Q: The target is a Bacillus oxidoreductase of the short-chain dehydrogenase/reductase family.

Target sequence: MNKLKGKIALVTGASRGIGRSIALHLAQAGALVVVHYSKRKEEAESVVDQIKQDGGSAFAISADLSTFNGINKLYAMMVNLFKNI

Starting nanobody, numbered sequentially: QVQLVESGGGSVQAGGSLRLSCAASGKTYSIDAYGWFRQAPGKEREGVAALLTVIGRTYYADSVKGRFTVSLDNAKNTVYLQMNSLKPEDTALYYCAASTRFSFKPLRPEEYDYWGQGTQVTVSA

In silico complex, binder last:
């Protein structure tokens, strides 16, 4: 129901497959979901749109986790999010 | 896919108040931010106030903090700008804007793809 209201969930690789399903379920439970993707922008935006259409909250972040720069990008964006809520 | 219609502009003496309205229609569930911007003659368009709907956070330019309040009526898909203690320096054409993207810099006009036509606010001394 709203067991995760007020919580933030980062789901890596969330544009399809298992990650997509996890993102949708966490949003249904009331979390603000950060939908991470590497290359599949349109699919990630579709996940975000579905969450929003269902009344949840989400947004997408791209980062290439195969590189240290990509990992640092995701870390920095998450720190910034925590500072702004 | 989002349409914005502003209203509530007008003339007021310094110290007075106005409330601007911006009715949103279309795919409104997709909106992540609403912004209010203004442009005075001979100046660049500047961000005044913004509401990040996805995280419920408001932002204000330093020049309007404590005087202006942005709010949203979700049921009506209408965003408001309450402007109190108005000064002649607040005279400008005011624009409502909306974005379907998340940004930590919501007072920047380049973050917005949907714009209203603007409503004039004139504050006389």
């Amino acid at each position: 129901m709203n067991k995760l209201k007020g919580k933030i969930a980062l789901v890596t690789g969330a544009s399809r497959g298992i990650g997509r399903s996890i993102a949708l379920h966490l949003a249904q439970a009331g979390a603000l979901v950060v939908v991470h993707y590497s290359k599949r922008k349109e699919e990630a935006e579709s996940v975000v749109d579905q969450i929003k259409q269902d009344g949840g909250s989400a947004f997408a972040i791209s980062a290439d986790l195969s590189t240290f720069n990509g990992i640092n990008k995701l870390y920095a964006m998450m720190v910034n999010l925590f500072k702004n809520i | 896919q989002v349409q914005l219609v502003e209203s509530g502009g007008g003339s007021v003496q310094a110290g007075g108040s106005l409330r601007l309205s911006c009715a949103a229609s279309g795919k409104t569930y997709s909106i992540d931010a609403y912004g209010w911007f203004r442009q005075a003659p001979g100046k660049e368009r500047e961000g005044v106030a913004a509401l990040l709907t996805v995280i419920g956070r408001t932002y204000y330019a330093d020049s309007v903090k404590g005087r202006f309040t942005v709010s949203l009526d979700n049921a009506k898909n209408t965003v408001y700008l309450q402007m109190n203690s108005l000064k002649p320096e607040d005279t400008a054409l005011y624009y409502c804007a909306a974005s379907t993207r998340f940004s930590f810099k919501p007072l920047r006009p380049e973050e917005y793809d949907y714009w209203g036509q603007g409503t004039q606010v004139t504050v006389s001394a």

A: Every structure and effect on binding here is a computed prediction, not a measurement.

Q: The binder's CDR1 Tyr29 rests against target Lys52 and Gln53, and its Asp32 forms a salt bridge with Lys52. Might the Tyr29→Leu/Asp32→Gln mutant be expected to bind more poorly?

A: Yes, far poorer binding is expected, and the model finds no reliable placement. Losing both an aromatic ring and the charge opposite the lysine probably loosens CDR1, though the two effects can't be separated.

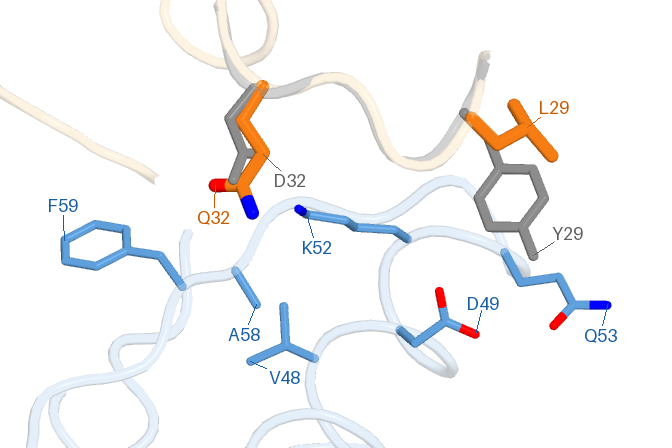
Tyr29→Leu/Asp32→Gln laid onto the earlier pose near target Lys52 and Gln53, with old side chains gray, new ones orange and target residues blue. Only one of the repeated predictions is pictured each time, with dashes for its possible hydrogen bonds; some don't hold up in repeat predictions, and the text doesn't count them.

Q: Pro106→Val/Asp113→Asn, at CDR3 positions with no steady target contact: good idea or bad for binding?

A: Good idea; predicted affinity rises, and this becomes the working design. Neither new residue makes steady contact either, so the interface doesn't explain the gain.

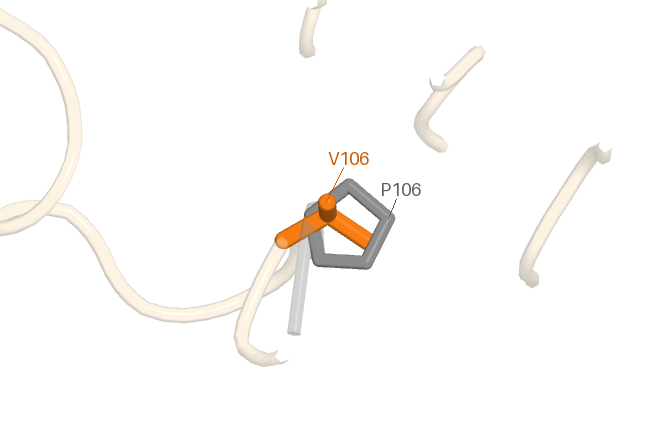
Pro106→Val, with no target residue close enough to draw.

Q: Besides Tyr29 on Lys52 and Gln53, the binder has CDR3 Phe102 against target Phe59 and Met77. Would Tyr29→His/Phe102→Gly hurt its grip?

A: Yes, predicted binding weakens greatly, leaving no trustworthy pose. Glycine has no side chain to cover that hydrophobic patch, and histidine is smaller and more polar than tyrosine. Either could contribute.

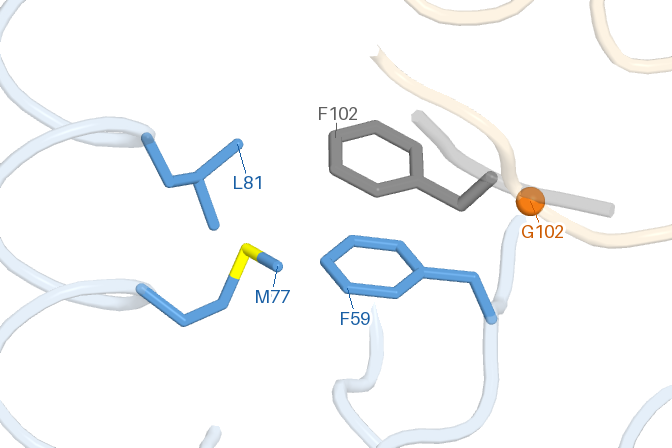
Phe102→Gly laid onto the earlier pose, beside target Phe59, Met77 and Leu81.

Q: In CDR2, Tyr59 hydrogen-bonds to target Asn84. What consequence does Tyr59→Thr have?

A: Essentially none for predicted binding, and the working design keeps tyrosine. Threonine loses the contact, and binder Arg57 loses its bond to the Asn84 backbone, so these bonds appear dispensable here.

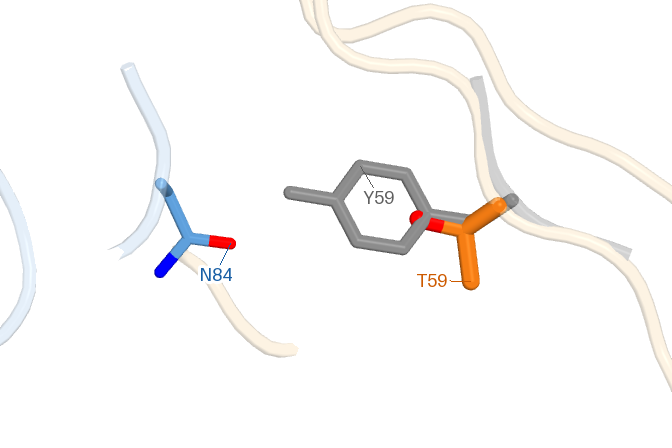
Tyr59→Thr near target Asn84.

Q: Leu52, in the binder's CDR2, has no consistent contact with the target. What does Leu52→Asn do?

A: It greatly strengthens predicted binding and joins the working design. Asparagine makes no steady contact either, and Phe102 even loses touch with target Met77. The contacts offer no explanation; a change in CDR2's shape is one possibility.

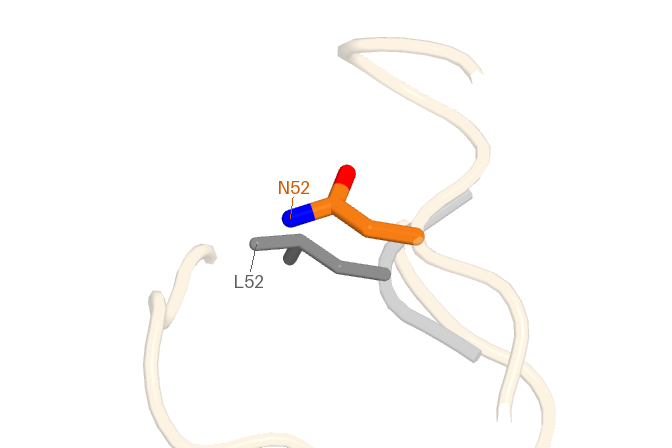
Leu52→Asn, with no target residue within drawing range.

Q: Binder Val54 grazes target Leu32, Ser57, Ala58 and Phe59, while Phe102 sits on Phe59. Briefly: Val54→Trp/Phe102→Tyr and binding?

A: The pair badly impairs it in the prediction. Tryptophan lies against target Leu32, Ser57, Phe59 and Ile85, and tyrosine stays on Phe59. But binder Ile55 and Arg57 lose contacts with Asn84, and Phe104 leaves Met77. Added bulk may displace neighbours, though this mutant can't show which edit is responsible.

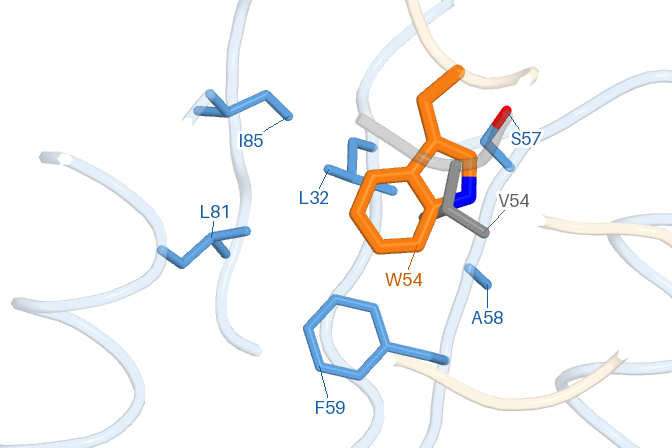
Val54→Trp among target Leu32, Ser57, Phe59 and Ile85.

Q: CDR2 Ile55 leans on target Asn84 and Ile85. Might Ile55→Val be expected to bind more poorly?

A: Yes, poorer binding is expected. Valine keeps only Ile85, and Arg57 loses its hydrogen bond to Asn84, although Val54 settles onto target Leu32. The shorter side chain probably underfills this spot at the helix's end.

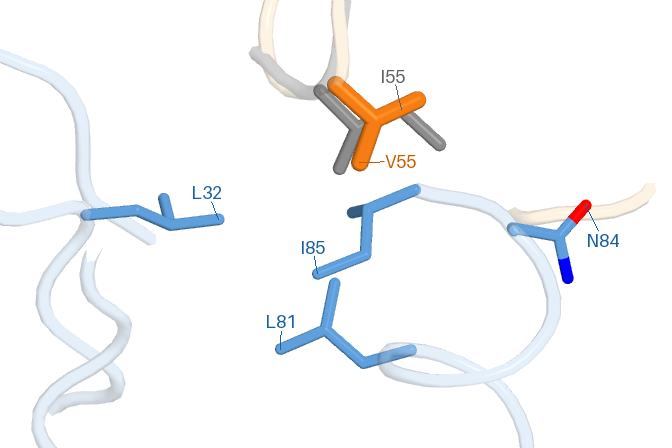
Ile55→Val near target Leu81, Asn84 and Ile85.

Q: CDR3 Thr100 just brushes target Lys52, and Phe102 contacts Phe59. Thr100→Asp/Phe102→Tyr: good idea or bad?

A: Bad idea; predicted binding drops sharply. Aspartate still only brushes the lysine, forming no salt bridge. Tyrosine remains on Phe59, and Val54 gains Leu32. Suspicion falls on the tyrosine, since two much weaker mutants now share it.

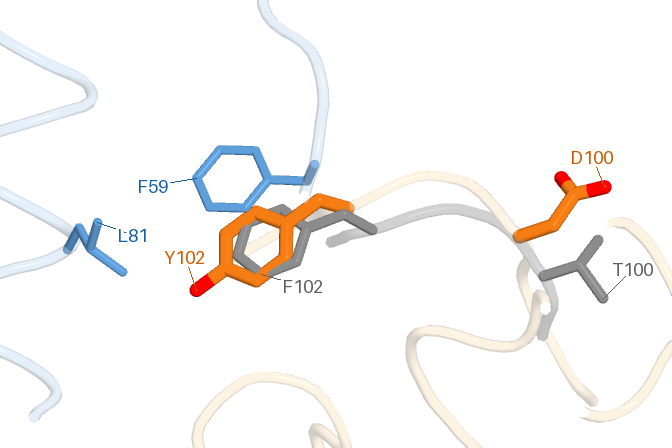
Phe102→Tyr/Thr100→Asp, with target Phe59 and Leu81.

Q: Neither CDR1 Ala33 nor CDR3 Asn113 steadily touches the target. Would Ala33→Ser/Asn113→Asp hurt the grip?

A: No, predicted binding holds about steady, and neither edit is kept. Both positions remain without lasting contacts. Since restoring aspartate seems harmless, the earlier gain may owe more to Val106, but the serine clouds that comparison.

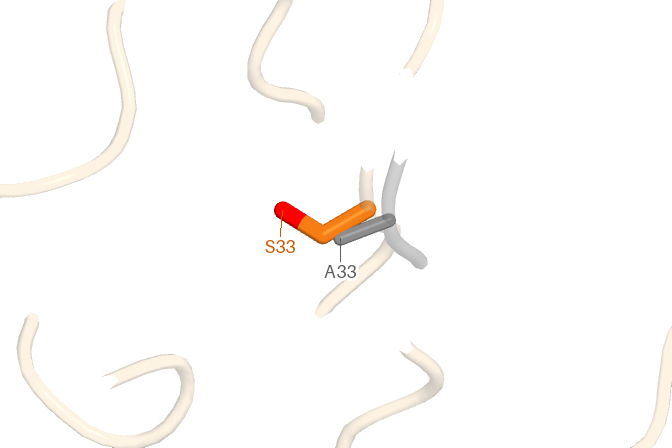
Ala33→Ser, with no target residue near enough to show.

Q: What consequence does Phe102→Tyr have alone, given the phenylalanine's contact with target Phe59?

A: Predicted binding becomes much weaker. The ring still meets Phe59 and Val54 gains Leu32, but binder Phe104 slips off Asn84. The added hydroxyl probably fits poorly in these hydrophobic surroundings. This edit could account for both earlier losses involving it, so Trp54 and Asp100 can't be judged.

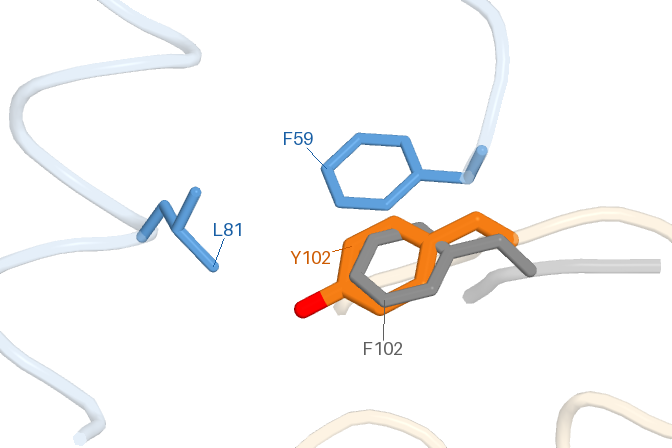
Phe102→Tyr beside target Phe59 and Leu81.

Q: With Phe102 on target Phe59, CDR3 Phe104 covers Met77, Asn80, Leu81 and Asn84 along a target helix. What does Phe102→Trp/Phe104→Leu do?

A: It severely weakens modelled binding. Tryptophan touches Phe59 and Leu81, and Val54 gains Leu32, but leucine holds only the two asparagines. Losing position 104's hydrophobic partners is a plausible cause, as is crowding by tryptophan.

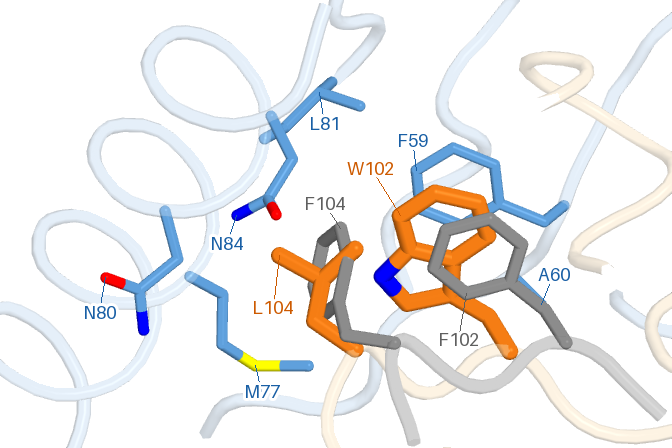
Phe102→Trp/Phe104→Leu with target Phe59, Met77, Asn80, Leu81 and Asn84.

Q: Briefly: Phe102→Ile, replacing the ring on target Phe59, and binding?

A: It impairs predicted binding, though less than tyrosine does. Isoleucine reaches Phe59 and Met77, while Tyr29 gains target Asp49 and Val54 gains Leu32. However, binder Ser30 loses its backbone hydrogen bond to Lys52, and Arg57 lets go of Asn84. Shape seems to matter here as well as hydrophobicity.

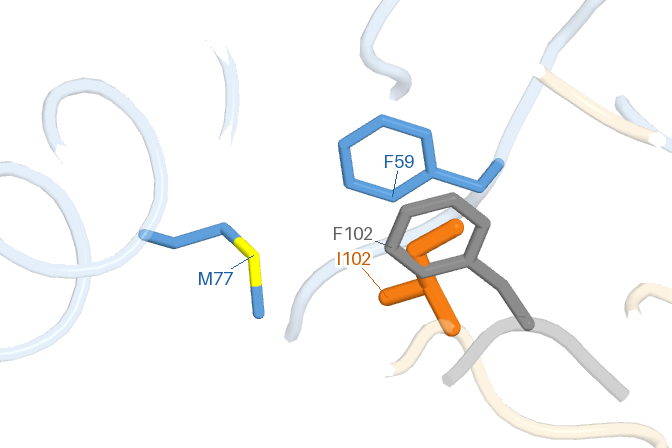
Phe102→Ile beside target Phe59 and Met77.

Q: CDR1 Ile31 makes no steady contact, while Ile55 touches target Asn84 and Ile85. Might Ile31→Val/Ile55→Tyr be expected to bind more poorly?

A: No, it should bind better, and both edits enter the working design. Tyrosine keeps both contacts and adds target Leu81, while Val54 rests on Leu32. Fuller coverage of the helix would fit valine's loss at 55, although Val31, still without steady contact, may contribute.

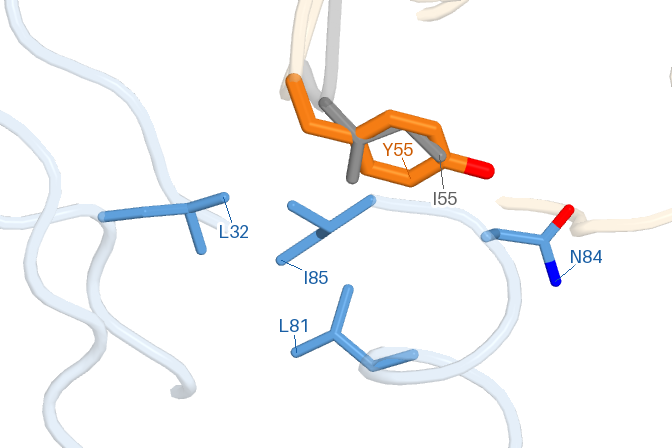
Ile55→Tyr among target Leu32, Leu81, Asn84 and Ile85.

Q: Binder Ser30 makes a backbone hydrogen bond to target Lys52. Ser30→Tyr: good idea or bad?

A: Bad idea; predicted affinity falls steeply. Tyrosine lies against target Asp49 and hydrogen-bonds to Gln53, but the Lys52 bond disappears. A bulky side chain probably moves the CDR1 backbone out of position.

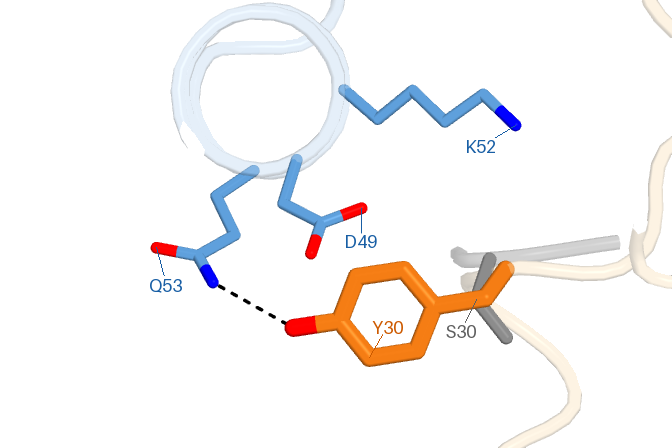
Ser30→Tyr near target Asp49, Lys52 and Gln53.

Q: Binder Arg57 rests on target Asn84 and hydrogen-bonds to the backbone of Lys83 and Asn84. With Ser30 bonded to Lys52, would Ser30→Asp/Arg57→Tyr hurt the grip?

A: Yes, modelled binding is far weaker, with no dependable pose. Arginine suits the exposed carbonyls at a helix's end, which tyrosine can't engage as well. Aspartate might also be repelled by target Asp49. Neither effect is isolated.

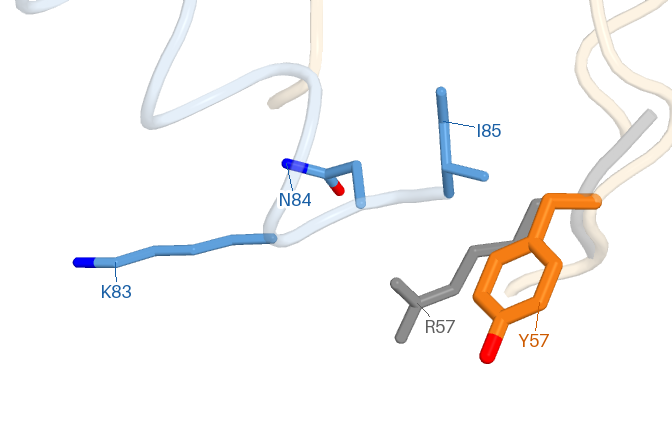
Arg57→Tyr laid onto the earlier pose, near target Lys83, Asn84 and Ile85.

Q: Binder Tyr55 covers target Leu81, Asn84 and Ile85, and Phe102 meets Phe59. What consequence does Tyr55→Leu/Phe102→Val have?

A: Predicted binding becomes far weaker, and the complex can't be placed with confidence. Both replacements are hydrophobic but smaller, so they probably leave gaps where the rings lay.

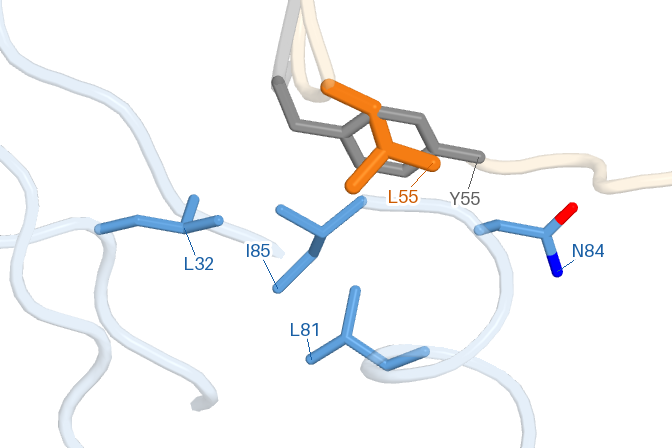
Tyr55→Leu with target Leu32, Leu81, Asn84 and Ile85.

Q: Arg57 bonds to the target's Lys83 and Asn84 backbone, and binder Tyr59 to Asn84. What does Arg57→Gln/Tyr59→Gln do?

A: It greatly weakens predicted binding. Gln57 still touches and hydrogen-bonds to Asn84, but the backbone bonds go, Gln59 makes no steady contact, and Phe104 loses Asn84. Threonine's earlier tolerance at 59 points toward arginine's length and charge as the greater loss, without proving it.

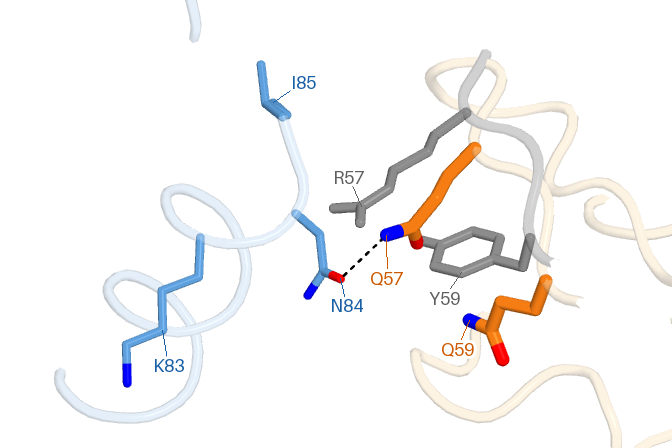
Arg57→Gln/Tyr59→Gln near target Lys83, Asn84 and Ile85.

Q: Binder Tyr29 lies on target Lys52 and Gln53, hydrogen-bonding to the latter, and Asp32 pairs with Lys52. Briefly: Tyr29→His/Asp32→Glu and binding?

A: Heavily impaired, by the prediction. Glutamate preserves the salt bridge and Val54 gains target Phe59, but histidine only skims Asp49, Lys52 and Gln53, and Ser30 loses its backbone bond. Charge pairing alone seems insufficient; the smaller ring or the longer acid may unseat CDR1.

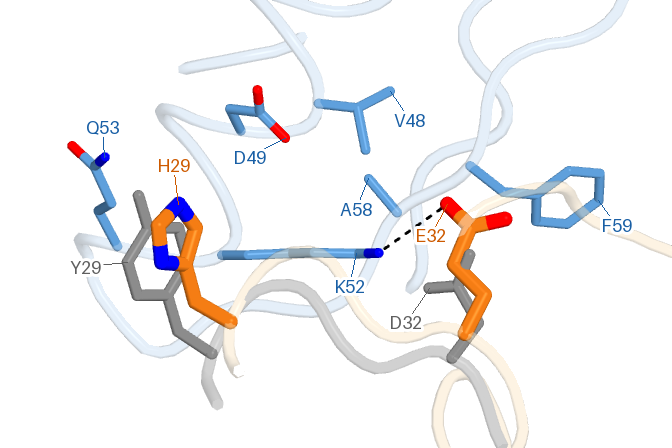
Tyr29→His/Asp32→Glu near target Asp49, Lys52 and Gln53.

Q: Tyr29 holds target Lys52 and Gln53, while Phe104 spans Met77, Asn80, Leu81 and Asn84. Might Tyr29→Ile/Phe104→Val be expected to bind more poorly?

A: Yes, much poorer binding is expected, and no convincing pose emerges. Compact branched side chains probably can't replace broad rings on either helix, though each edit's share is unknown.

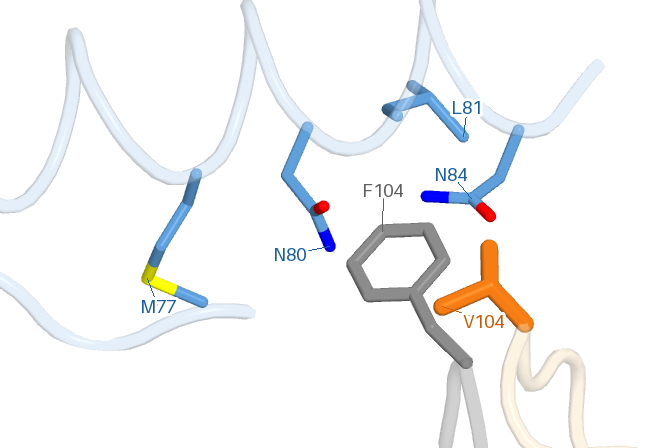
Phe104→Val laid onto the earlier pose, beside target Met77, Asn80, Leu81 and Asn84.

Q: Which design comes out best overall?

A: The one carrying Ile31→Val/Leu52→Asn/Ile55→Tyr/Pro106→Val/Asp113→Asn. It is predicted to bind far better than the start, with a confidently modelled interface.

Its sequence: QVQLVESGGGSVQAGGSLRLSCAASGKTYSVDAYGWFRQAPGKEREGVAALNTVYGRTYYADSVKGRFTVSLDNAKNTVYLQMNSLKPEDTALYYCAASTRFSFKVLRPEEYNYWGQGTQVTVSA

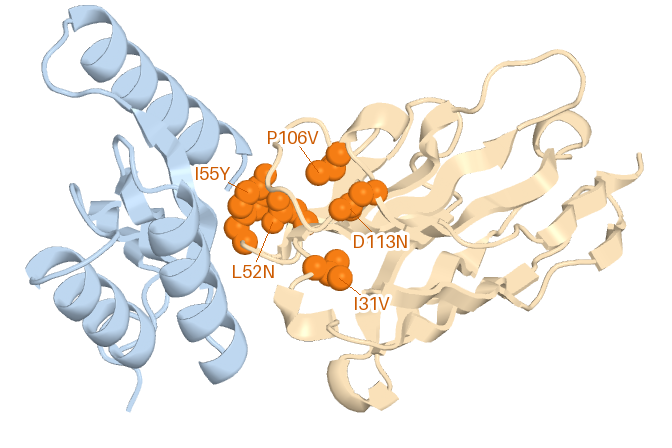
The whole final complex, with the target pale blue, the binder pale orange and side chains that differ from the start as orange spheres.

Q: What does this target want from a binder?

A: The predictions favor aromatic side chains over its hydrophobic patch: Phe102 on target Phe59, Phe104 across Met77, Asn80, Leu81 and Asn84, and Tyr55 over Leu81, Asn84 and Ile85. Beside them, binder Val54 touches Leu32 and makes a backbone hydrogen bond to Ser57.

At target Lys52 and Gln53, they favor Tyr29's ring, a small Ser30 and an acidic Asp32. At the helix end formed by Lys83 and Asn84, they favor Arg57's long, charged hydrogen-bond donor, while binder Tyr59 seems less important. Support for 29, 32, 57 and 104 comes only from paired edits. Positions without steady contact matter too, most clearly the binder's Asn52.

The predictions argue against tyrosine or isoleucine at 102, shrinking 55 and bulk at 30, and against assuming that new contacts mean tighter binding.